Target, the bacterial endoribonuclease YbeY: MSLSITKRTKKPLPRLSFESMKNKVLGKKYNLSLVFSGDTLMKRLNKKYRKKDYAPNVLSFPIDKEEGEIFISTSVAERESKKFAMSYKSFIGYLFIHGMLHLKGHRHGSKMNRMERELLKSFRLS

Starting nanobody, numbered sequentially along the chain: QVQLVETGGGLVQPGGSLRLSCTASGFTSGFGIMTWYRQAPGKQRELVAVINIFFNKTNYTDSVRGRFTISRDNTKNMVYLQMNSLKPEDTAVYYCNVYGSGSWGQGTQVTVSS

Predicted complex (target, then binder):
Amino acid sequence: MSLSITKRTKKPLPRLSFESMKNKVLGKKYNLSLVFSGDTLMKRLNKKYRKKDYAPNVLSFPIDKEEGEIFISTSVAERESKKFAMSYKSFIGYLFIHGMLHLKGHRHGSKMNRMERELLKSFRLS
Amino acid sequence: QVQLVETGGGLVQPGGSLRLSCTASGFTSGFGIMTWYRQAPGKQRELVAVINIFFNKTNYTDSVRGRFTISRDNTKNMVYLQMNSLKPEDTAVYYCNVYGSGSWGQGTQVTVSS
């Protein structure tokens, strides 16, 4: 399947067009696994693969040129969206876009910043 | 890794003003979310202000709302914190942070004392 979504948390997922967003950014042929998790799994993954001892909000793992995996912490995202006075839905959408751009090989910078801004607008998240 | 350099701190009297500056080197922020935190001696680091260009949002902790203003100069990759009507309880080391970087600089000391 082109997009697989796994929920490993009891928190409700926002109503986002995840498949449309994935197809726009990565293309229809890209096989993406999207996992929504809590702090414990995110912290373990971050420690194992990035050697950092905290729970991040998003992690991206390329598997093949057209296959990858994204993990998003719903609990970190909820806490951080509150701190930033923005909706949970918009923040999850941002994290997903951000993770997908990293899977495409983009790095932080003006180009990635512009792409994120344009994608957020096109999906009416900003 | 991003490197963060905070400047502009100093000693000021109550009611005074300071403008803090933050330069993030090592990469340009791809998130567009920059924050200011502060930490008083013996206390936990607390959020002060947020600027999020992607969502056109700013936010402030209640104790500084109306007195502090966060702003960004995209041409210079800098973030500012204008602090007006300073109070002794604003005394702290102030840190900027690029959202998601995990890195902290040395901060800049702000001391508000008569």
């Amino acid at each position: 399947m082109s997009l697989s979504i796994t929920k490993r948390t009891k928190k409700p997922l926002p109503r986002l067009s995840f498949e449309s967003m994935k197809n726009k950014v990565l293309g229809k042929k890209y096989n993406l696994s999207l996992v929504f998790s809590g702090d414990t799994l995110m912290k373990r993954l971050n420690k194992k693969y990035r050697k950092k001892d905290y729970a991040p909000n998003v992690l991206s793992f390329p598997i093949d040129k057209e296959e990858g995996e994204i993990f998003i912490s719903t609990s970190v995202a909820e806490r951080e969206s509150k701190k930033f006075a923005m909706s949970y839905k918009s923040f999850i959408g941002y994290l997903f876009i951000h993770g997908m751009l990293h899977l495409k090989g983009h790095r932080h910078g003006s180009k990635m910043n512009r792409m994120e801004r344009e994608l957020l607008k096109s999906f009416r998240l900003s | 890794q991003v490197q963060l350099v905070e400047t502009g701190g100093g000693l000021v009297q109550p009611g005074g003003s300071l403008r803090l500056s933050c330069t993030a080197s090592g990469f340009t922020s791809g998130f567009g979310i920059m924050t200011w935190y502060r930490q008083a001696p013996g206390k936990q680091r607390e959020l002060v202000a947020v600027i999020n260009i992607f969502f056109n949002k700013t936010n402030y902790t209640d104790s500084v709302r109306g007195r502090f203003t966060i702003s960004r100069d995209n041409t210079k990759n800098m973030v500012y914190l204008q602090m007006n009507s300073l109070k002794p309880e604003d005394t702290a080391v102030y840190y900027c942070n690029v959202y998601g970087s995990g890195s902290w600089g040395q901060g800049t000391q702000v001391t508000v004392s008569s």

All structures here were modeled, and every effect on binding should be read as a prediction rather than a measurement.

## Mutant 1

The substitution F27S replaced a nanobody CDR1 phenylalanine that rested against target H108. The mutant was expected to bind about as well as the starting sequence, which remained the parent. Serine made no lasting contact, suggesting that the ring contributed little in this background.

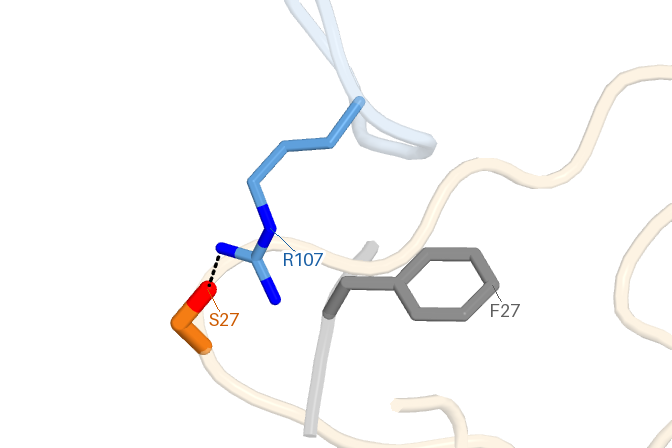
F27S near target R107, with the old binder overlaid on the new pose (old side chain gray, new orange, target blue). In every panel, a dashed line is a polar contact in that particular model; the discussion ignores those that don't recur across predictions.

## Mutant 2

In T28N+F31Y+F54Y, CDR1 residues T28 and F31 had grazed target S110 and H108, respectively, while F54 in CDR2 had packed against target Y94, N113, E116, R117 and L120. Predicted binding was essentially unchanged, and the parent sequence was kept. N28 brushed target H108, G109 and S110, and Y31 brushed N113. Y54 kept the old packing and added hydrogen bonds to target N113 and E116. Nanobody F27 lost its contact with target H108, which may have offset any gain.

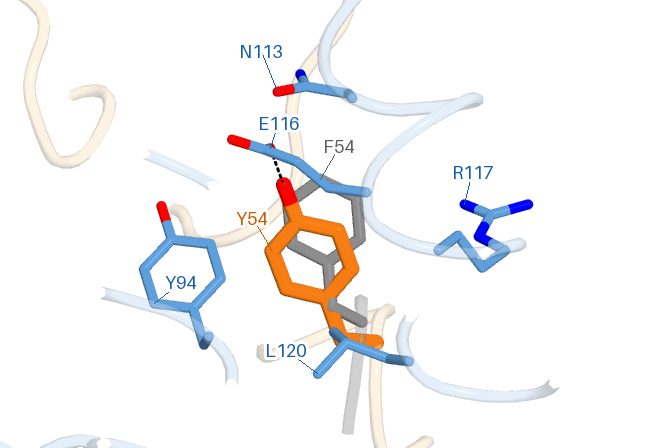
F54Y among target Y94, N113, E116, R117 and L120.

## Mutant 3

F55I+Y99V replaced two aromatic residues. F55 had lain against target M86, S90, L120, L125 and S126. Y99, in CDR3, had hydrogen-bonded to target N57 and E80 and packed against E80, F84 and F91. This mutant was expected to be a weaker binder and was dropped. Its pose was uncertain. Valine has neither the reach nor the hydroxyl of tyrosine, making Y99V a plausible cause, although F55I could have contributed.

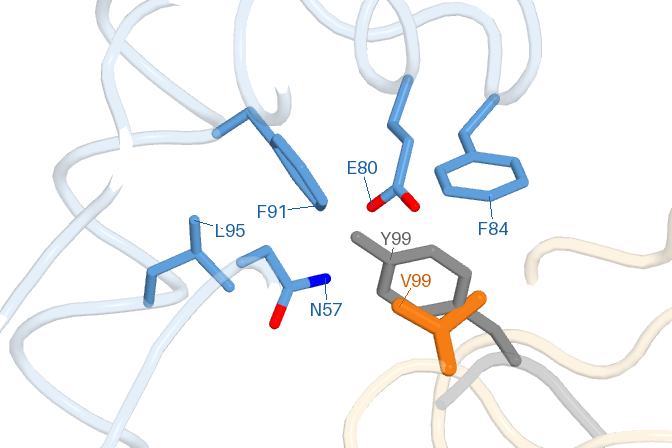
Y99V with target N57, E80, F84, F91 and L95.

## Mutant 4

V50P+N52D altered CDR2, where V50 had packed against target F84 and N52 had lightly touched M86. A far weaker binder was predicted, so the parent sequence stayed. No reliable pose emerged. Proline may have distorted the strand supporting the loop, or aspartate may have placed a charge beside a nonpolar patch.

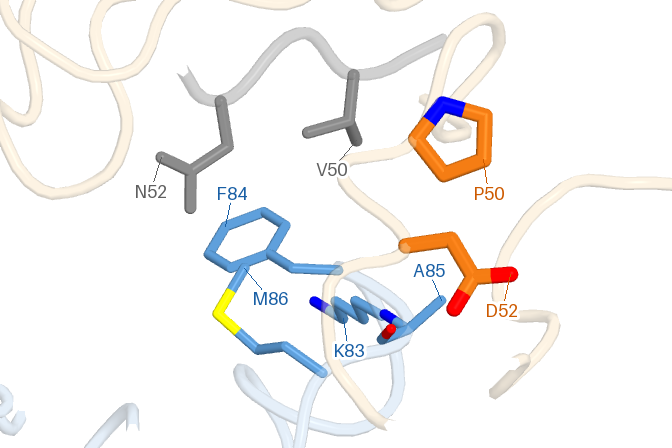
V50P and N52D overlaid on the earlier pose, beside target K83, F84, A85 and M86.

## Mutant 5

F31Y+F54Y+F55V changed the residue grazing target H108, the ring lying between target Y94 and L120, and the ring against target M86, S90, L120, L125 and S126. The mutant was expected to be a stronger binder and became the parent sequence. Y31 brushed target N113 and R117, while Y54 packed against Y94, E116, R117 and L120 and hydrogen-bonded to E116. V55 retained only target M86, and the backbone of nanobody G100 gained a hydrogen bond to target H108.

Both tyrosines had appeared without benefit in mutant 2, hinting that a smaller residue at 55 let them settle better. That mutant also carried T28N, however, so the comparison did not isolate F55V.

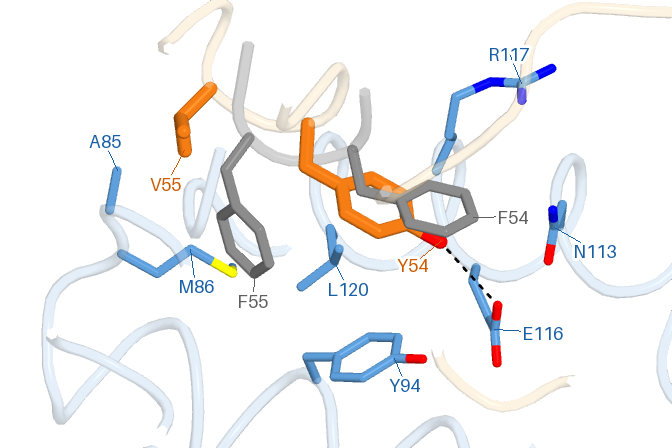
F54Y and F55V with target A85, M86, Y94, N113, E116, R117 and L120.

## Mutant 6

In T28S+I33V+V55S, the backbone of T28 had hydrogen-bonded to target S110, I33 had packed against F84, and V55 against M86. Expected binding fell sharply, and the substitutions were discarded. The complex could not be modeled with confidence. Serine can make the same backbone bond as threonine, so reduced hydrophobic cover of target F84 and M86 seemed the likelier explanation.

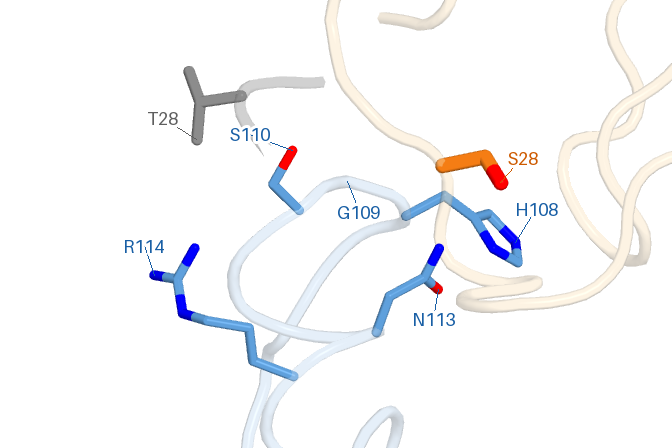
T28S overlaid on the earlier pose, near target H108, G109, S110, N113 and R114.

## Mutant 7

G26T+G30Q replaced two CDR1 glycines, of which only G26 had touched the target, lightly, at S110. The mutant was expected to be a comparable binder and was not adopted. T26 made no steady contact, Q30 grazed target S110 and N113, and nanobody F27 lost its packing against target G109. The loop apparently tolerated these side chains without gaining a useful contact.

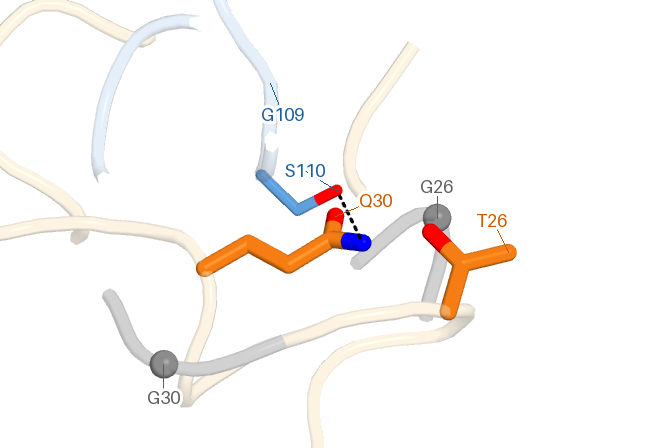
G26T and G30Q near target G109 and S110, with the old binder overlaid on the new pose.

## Mutant 8

G26S+I53N changed the glycine grazing target S110 and a CDR2 isoleucine with no stable target contact. The predictions indicated a stronger binder, and both substitutions were carried forward. S26 lay clear of the target, and N53 only brushed target R117, so the contacts did not explain the gain. An effect on loop shape was possible.

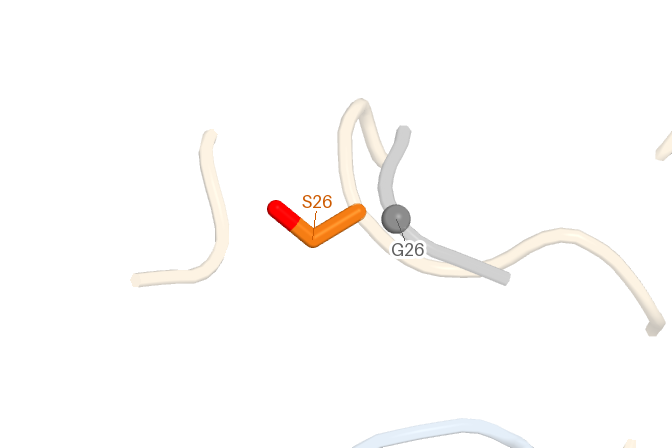
G26S, with no target residue close enough to be drawn.

## Mutant 9

N53I+V55F restored two starting residues. N53 had brushed target R117, and V55 had packed against M86 and S126. This combination was expected to be a much weaker binder, leaving the parent sequence in place. I53 still brushed target R117, F55 packed against M86, S90, L120 and S126, and nanobody Y54 added packing against target N113. Broader contact therefore did not mean better predicted binding. The larger hydrophobic residues may have strained the loop around Y54, but their effects were not separated.

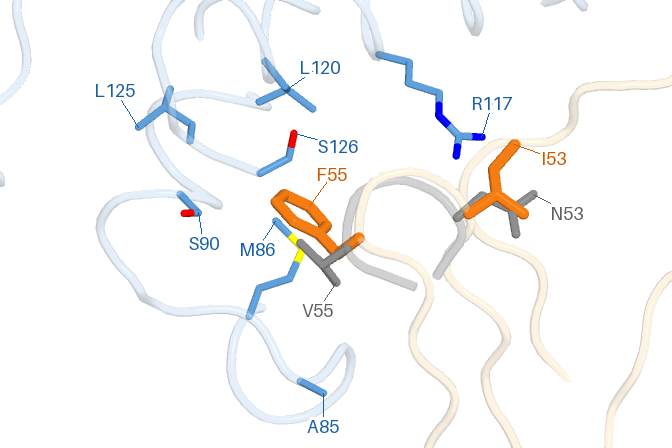
N53I and V55F with target A85, M86, S90, R117, L120, L125 and S126.

## Mutant 10

Before F27V+S29I+S101P, F27 had packed against target G109, S29 had grazed S110, and S101 in CDR3 had grazed H108. No clear change in binding was expected, and the parent sequence was retained. V27 only skimmed target G109 and S110, I29 had no persistent contact, and P101 packed against target H108. The proline contact may have compensated for the lost ring.

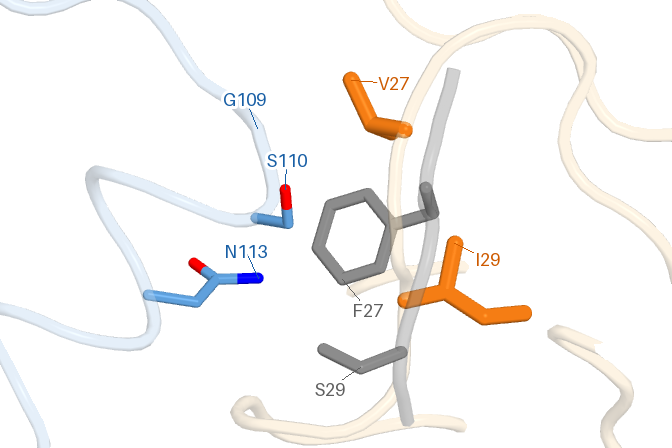
F27V and S29I near target G109, S110 and N113.

## Mutant 11

S29F replaced the CDR1 serine that lightly touched target S110. The resulting nanobody was expected to be a stronger binder and took over as the parent sequence. F29 made no steady target contact, and nanobody K57 lost its packing against target A85. The benefit was probably indirect: the ring may have supported a CDR1 shape in which neighboring F27 lay along target H108, G109 and S110.

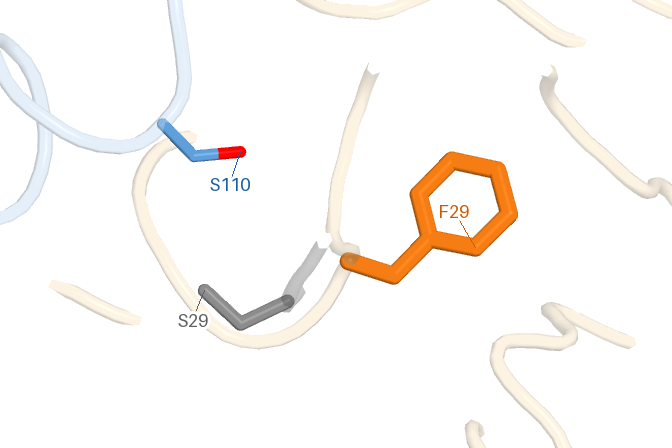
S29F near target S110.

## Mutant 12

F27V alone removed the ring that now packed against target H108, G109 and S110. A weaker binder was expected, and the mutant was set aside. Valine barely reached target S110. Set against the neutral changes in mutants 1 and 10, this suggested that the ring mattered more once it covered this whole stretch of the target.

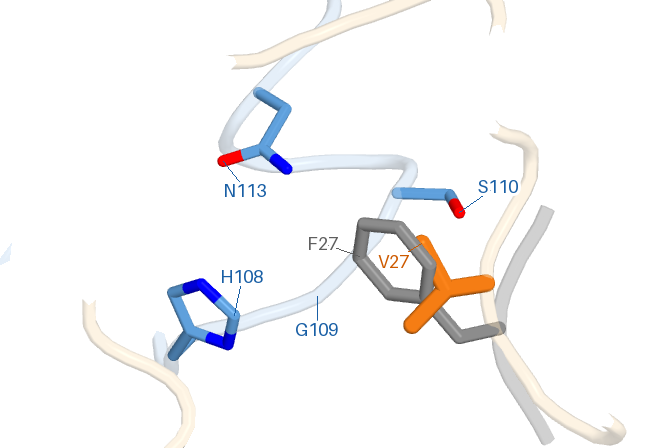
F27V with target H108, G109, S110 and N113.

## Mutant 13

F27V+M34I combined replacement of the same ring with a substitution at M34, which had no steady target contact. The mutant was expected to roughly match the parent sequence, which was kept. V27 again only grazed target S110, I34 stayed out of the interface, and nanobody K57 regained packing against target A85. Comparison with mutant 12 suggested that M34I offset the loss, perhaps by adjusting the nanobody core beneath the loops.

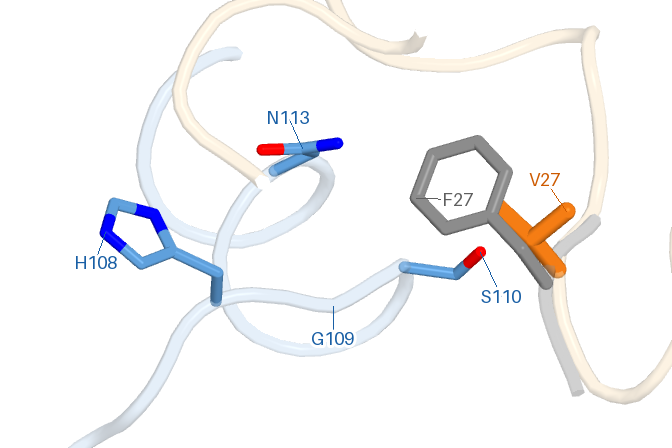
F27V, in the mutant also carrying M34I, with target H108, G109, S110 and N113.

## Mutant 14

In F27H+N53L+V55D, F27 had covered target H108 through S110, N53 had brushed R117, and V55 had packed against M86 and S126. The mutant was expected to be a far weaker binder and was not carried forward. No dependable pose was obtained. A charge against target M86 was a plausible cause, echoing the polar V55S in mutant 6, although neither substitution was tested alone.

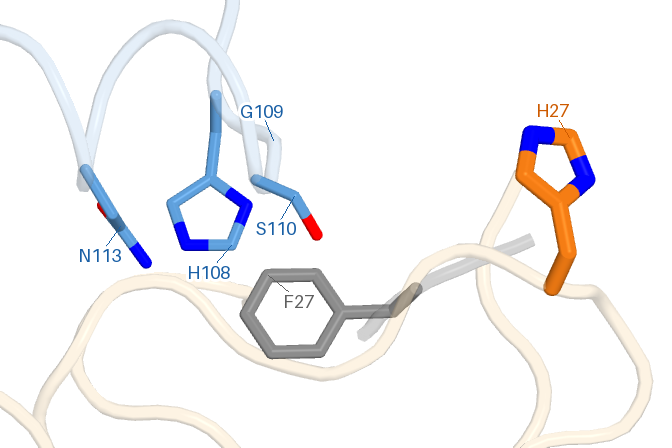
F27H overlaid on the earlier pose, near target H108, G109, S110 and N113.

## Mutant 15

G32S added a side chain to a CDR1 glycine that grazed target N113. Predicted binding weakened, so glycine was retained. S32 made the same light contact, but nanobody F27 lost its packing against target S110. Glycine may have permitted a backbone conformation that serine disfavored.

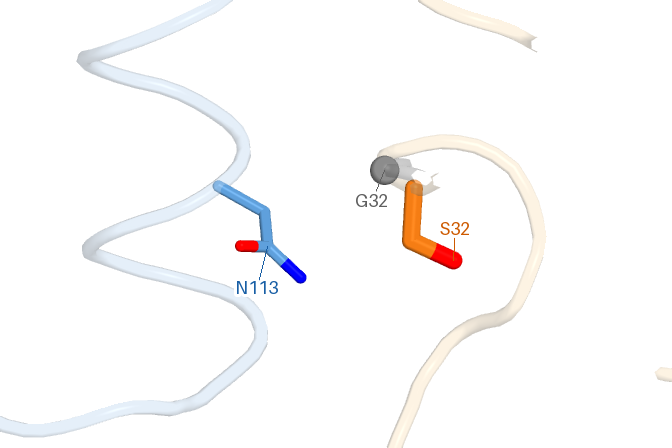
G32S beside target N113.

## Mutant 16

F27S+Y31F+N59D changed three contacting residues. F27 had packed against target H108 through S110, Y31 against N113, R114 and R117, and N59 had hydrogen-bonded to the backbone of K82 and K83. The mutant was expected to be a weaker binder and was dropped.

S27 only grazed target S110, F31 grazed N113 and R117, and D59 grazed A85. Nanobody T35 gained packing against target F84, but N52 lost target M86 and Y99 lost target Y94. Aspartate cannot donate side-chain hydrogen bonds to backbone carbonyls as asparagine can, which may explain the lost bonds, although any of the substitutions could have lowered predicted binding.

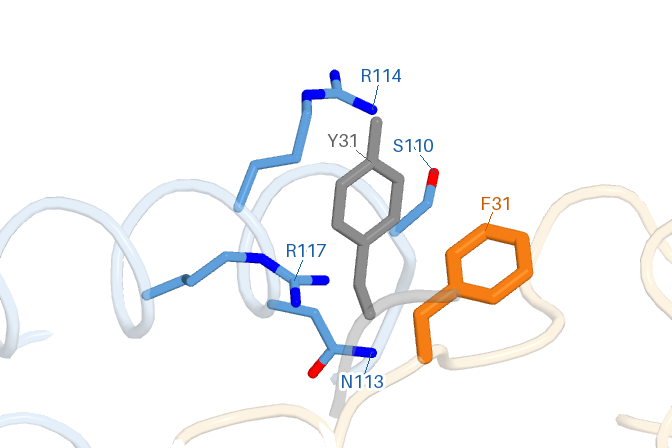
Y31F with target S110, N113, R114 and R117.

## Final design

Mutant 11 was the best design overall, carrying G26S+S29F+F31Y+I53N+F54Y+F55V. Its interface was modeled with confidence, and it was expected to be a far stronger binder than the starting nanobody.

Final sequence: QVQLVETGGGLVQPGGSLRLSCTASSFTFGYGIMTWYRQAPGKQRELVAVINNYVNKTNYTDSVRGRFTISRDNTKNMVYLQMNSLKPEDTAVYYCNVYGSGSWGQGTQVTVSS

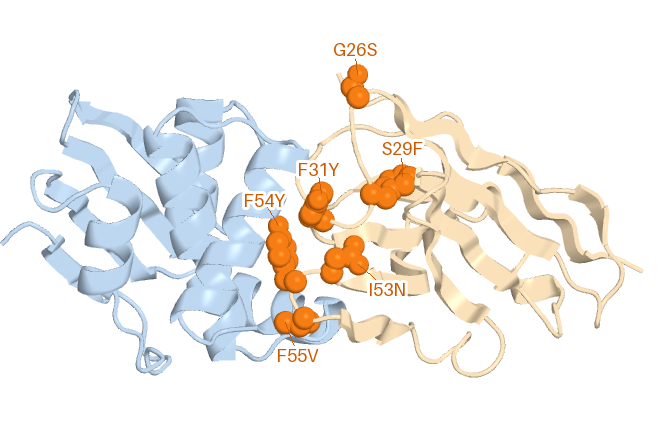
The final complex, with the target pale blue, the binder pale orange and side chains that differ from the start shown as orange spheres.

The predictions favored aromatic nanobody residues that combined packing with hydrogen bonding. Y54 lay against target Y94, R117 and L120 and bonded to N113 and E116. Y99 lay against target F84, F91 and Y94 and bonded to N57, E80 and, through its backbone, H108. In CDR1, F27 covered target H108 through S110, Y31 covered N113, R114 and R117, and the T28 backbone bonded to S110.

Around target K83, F84 and M86, the models favored aliphatic nanobody residues (L47, I33, V50 and V55), with the neutral amides N52 and N59 bonding to the target backbone. F29 and G32 appeared to help through loop shape, and S26 and N53 helped as a pair for unclear reasons.

The predictions argued against serine at nanobody position 32 and against shrinking F27 alone in the final background. Less certainly, because they were tested only in combinations, they disfavored aspartate at 52, 55 or 59, serine at 55, proline at 50, smaller residues at 33 or 99, and restoring I53 together with F55.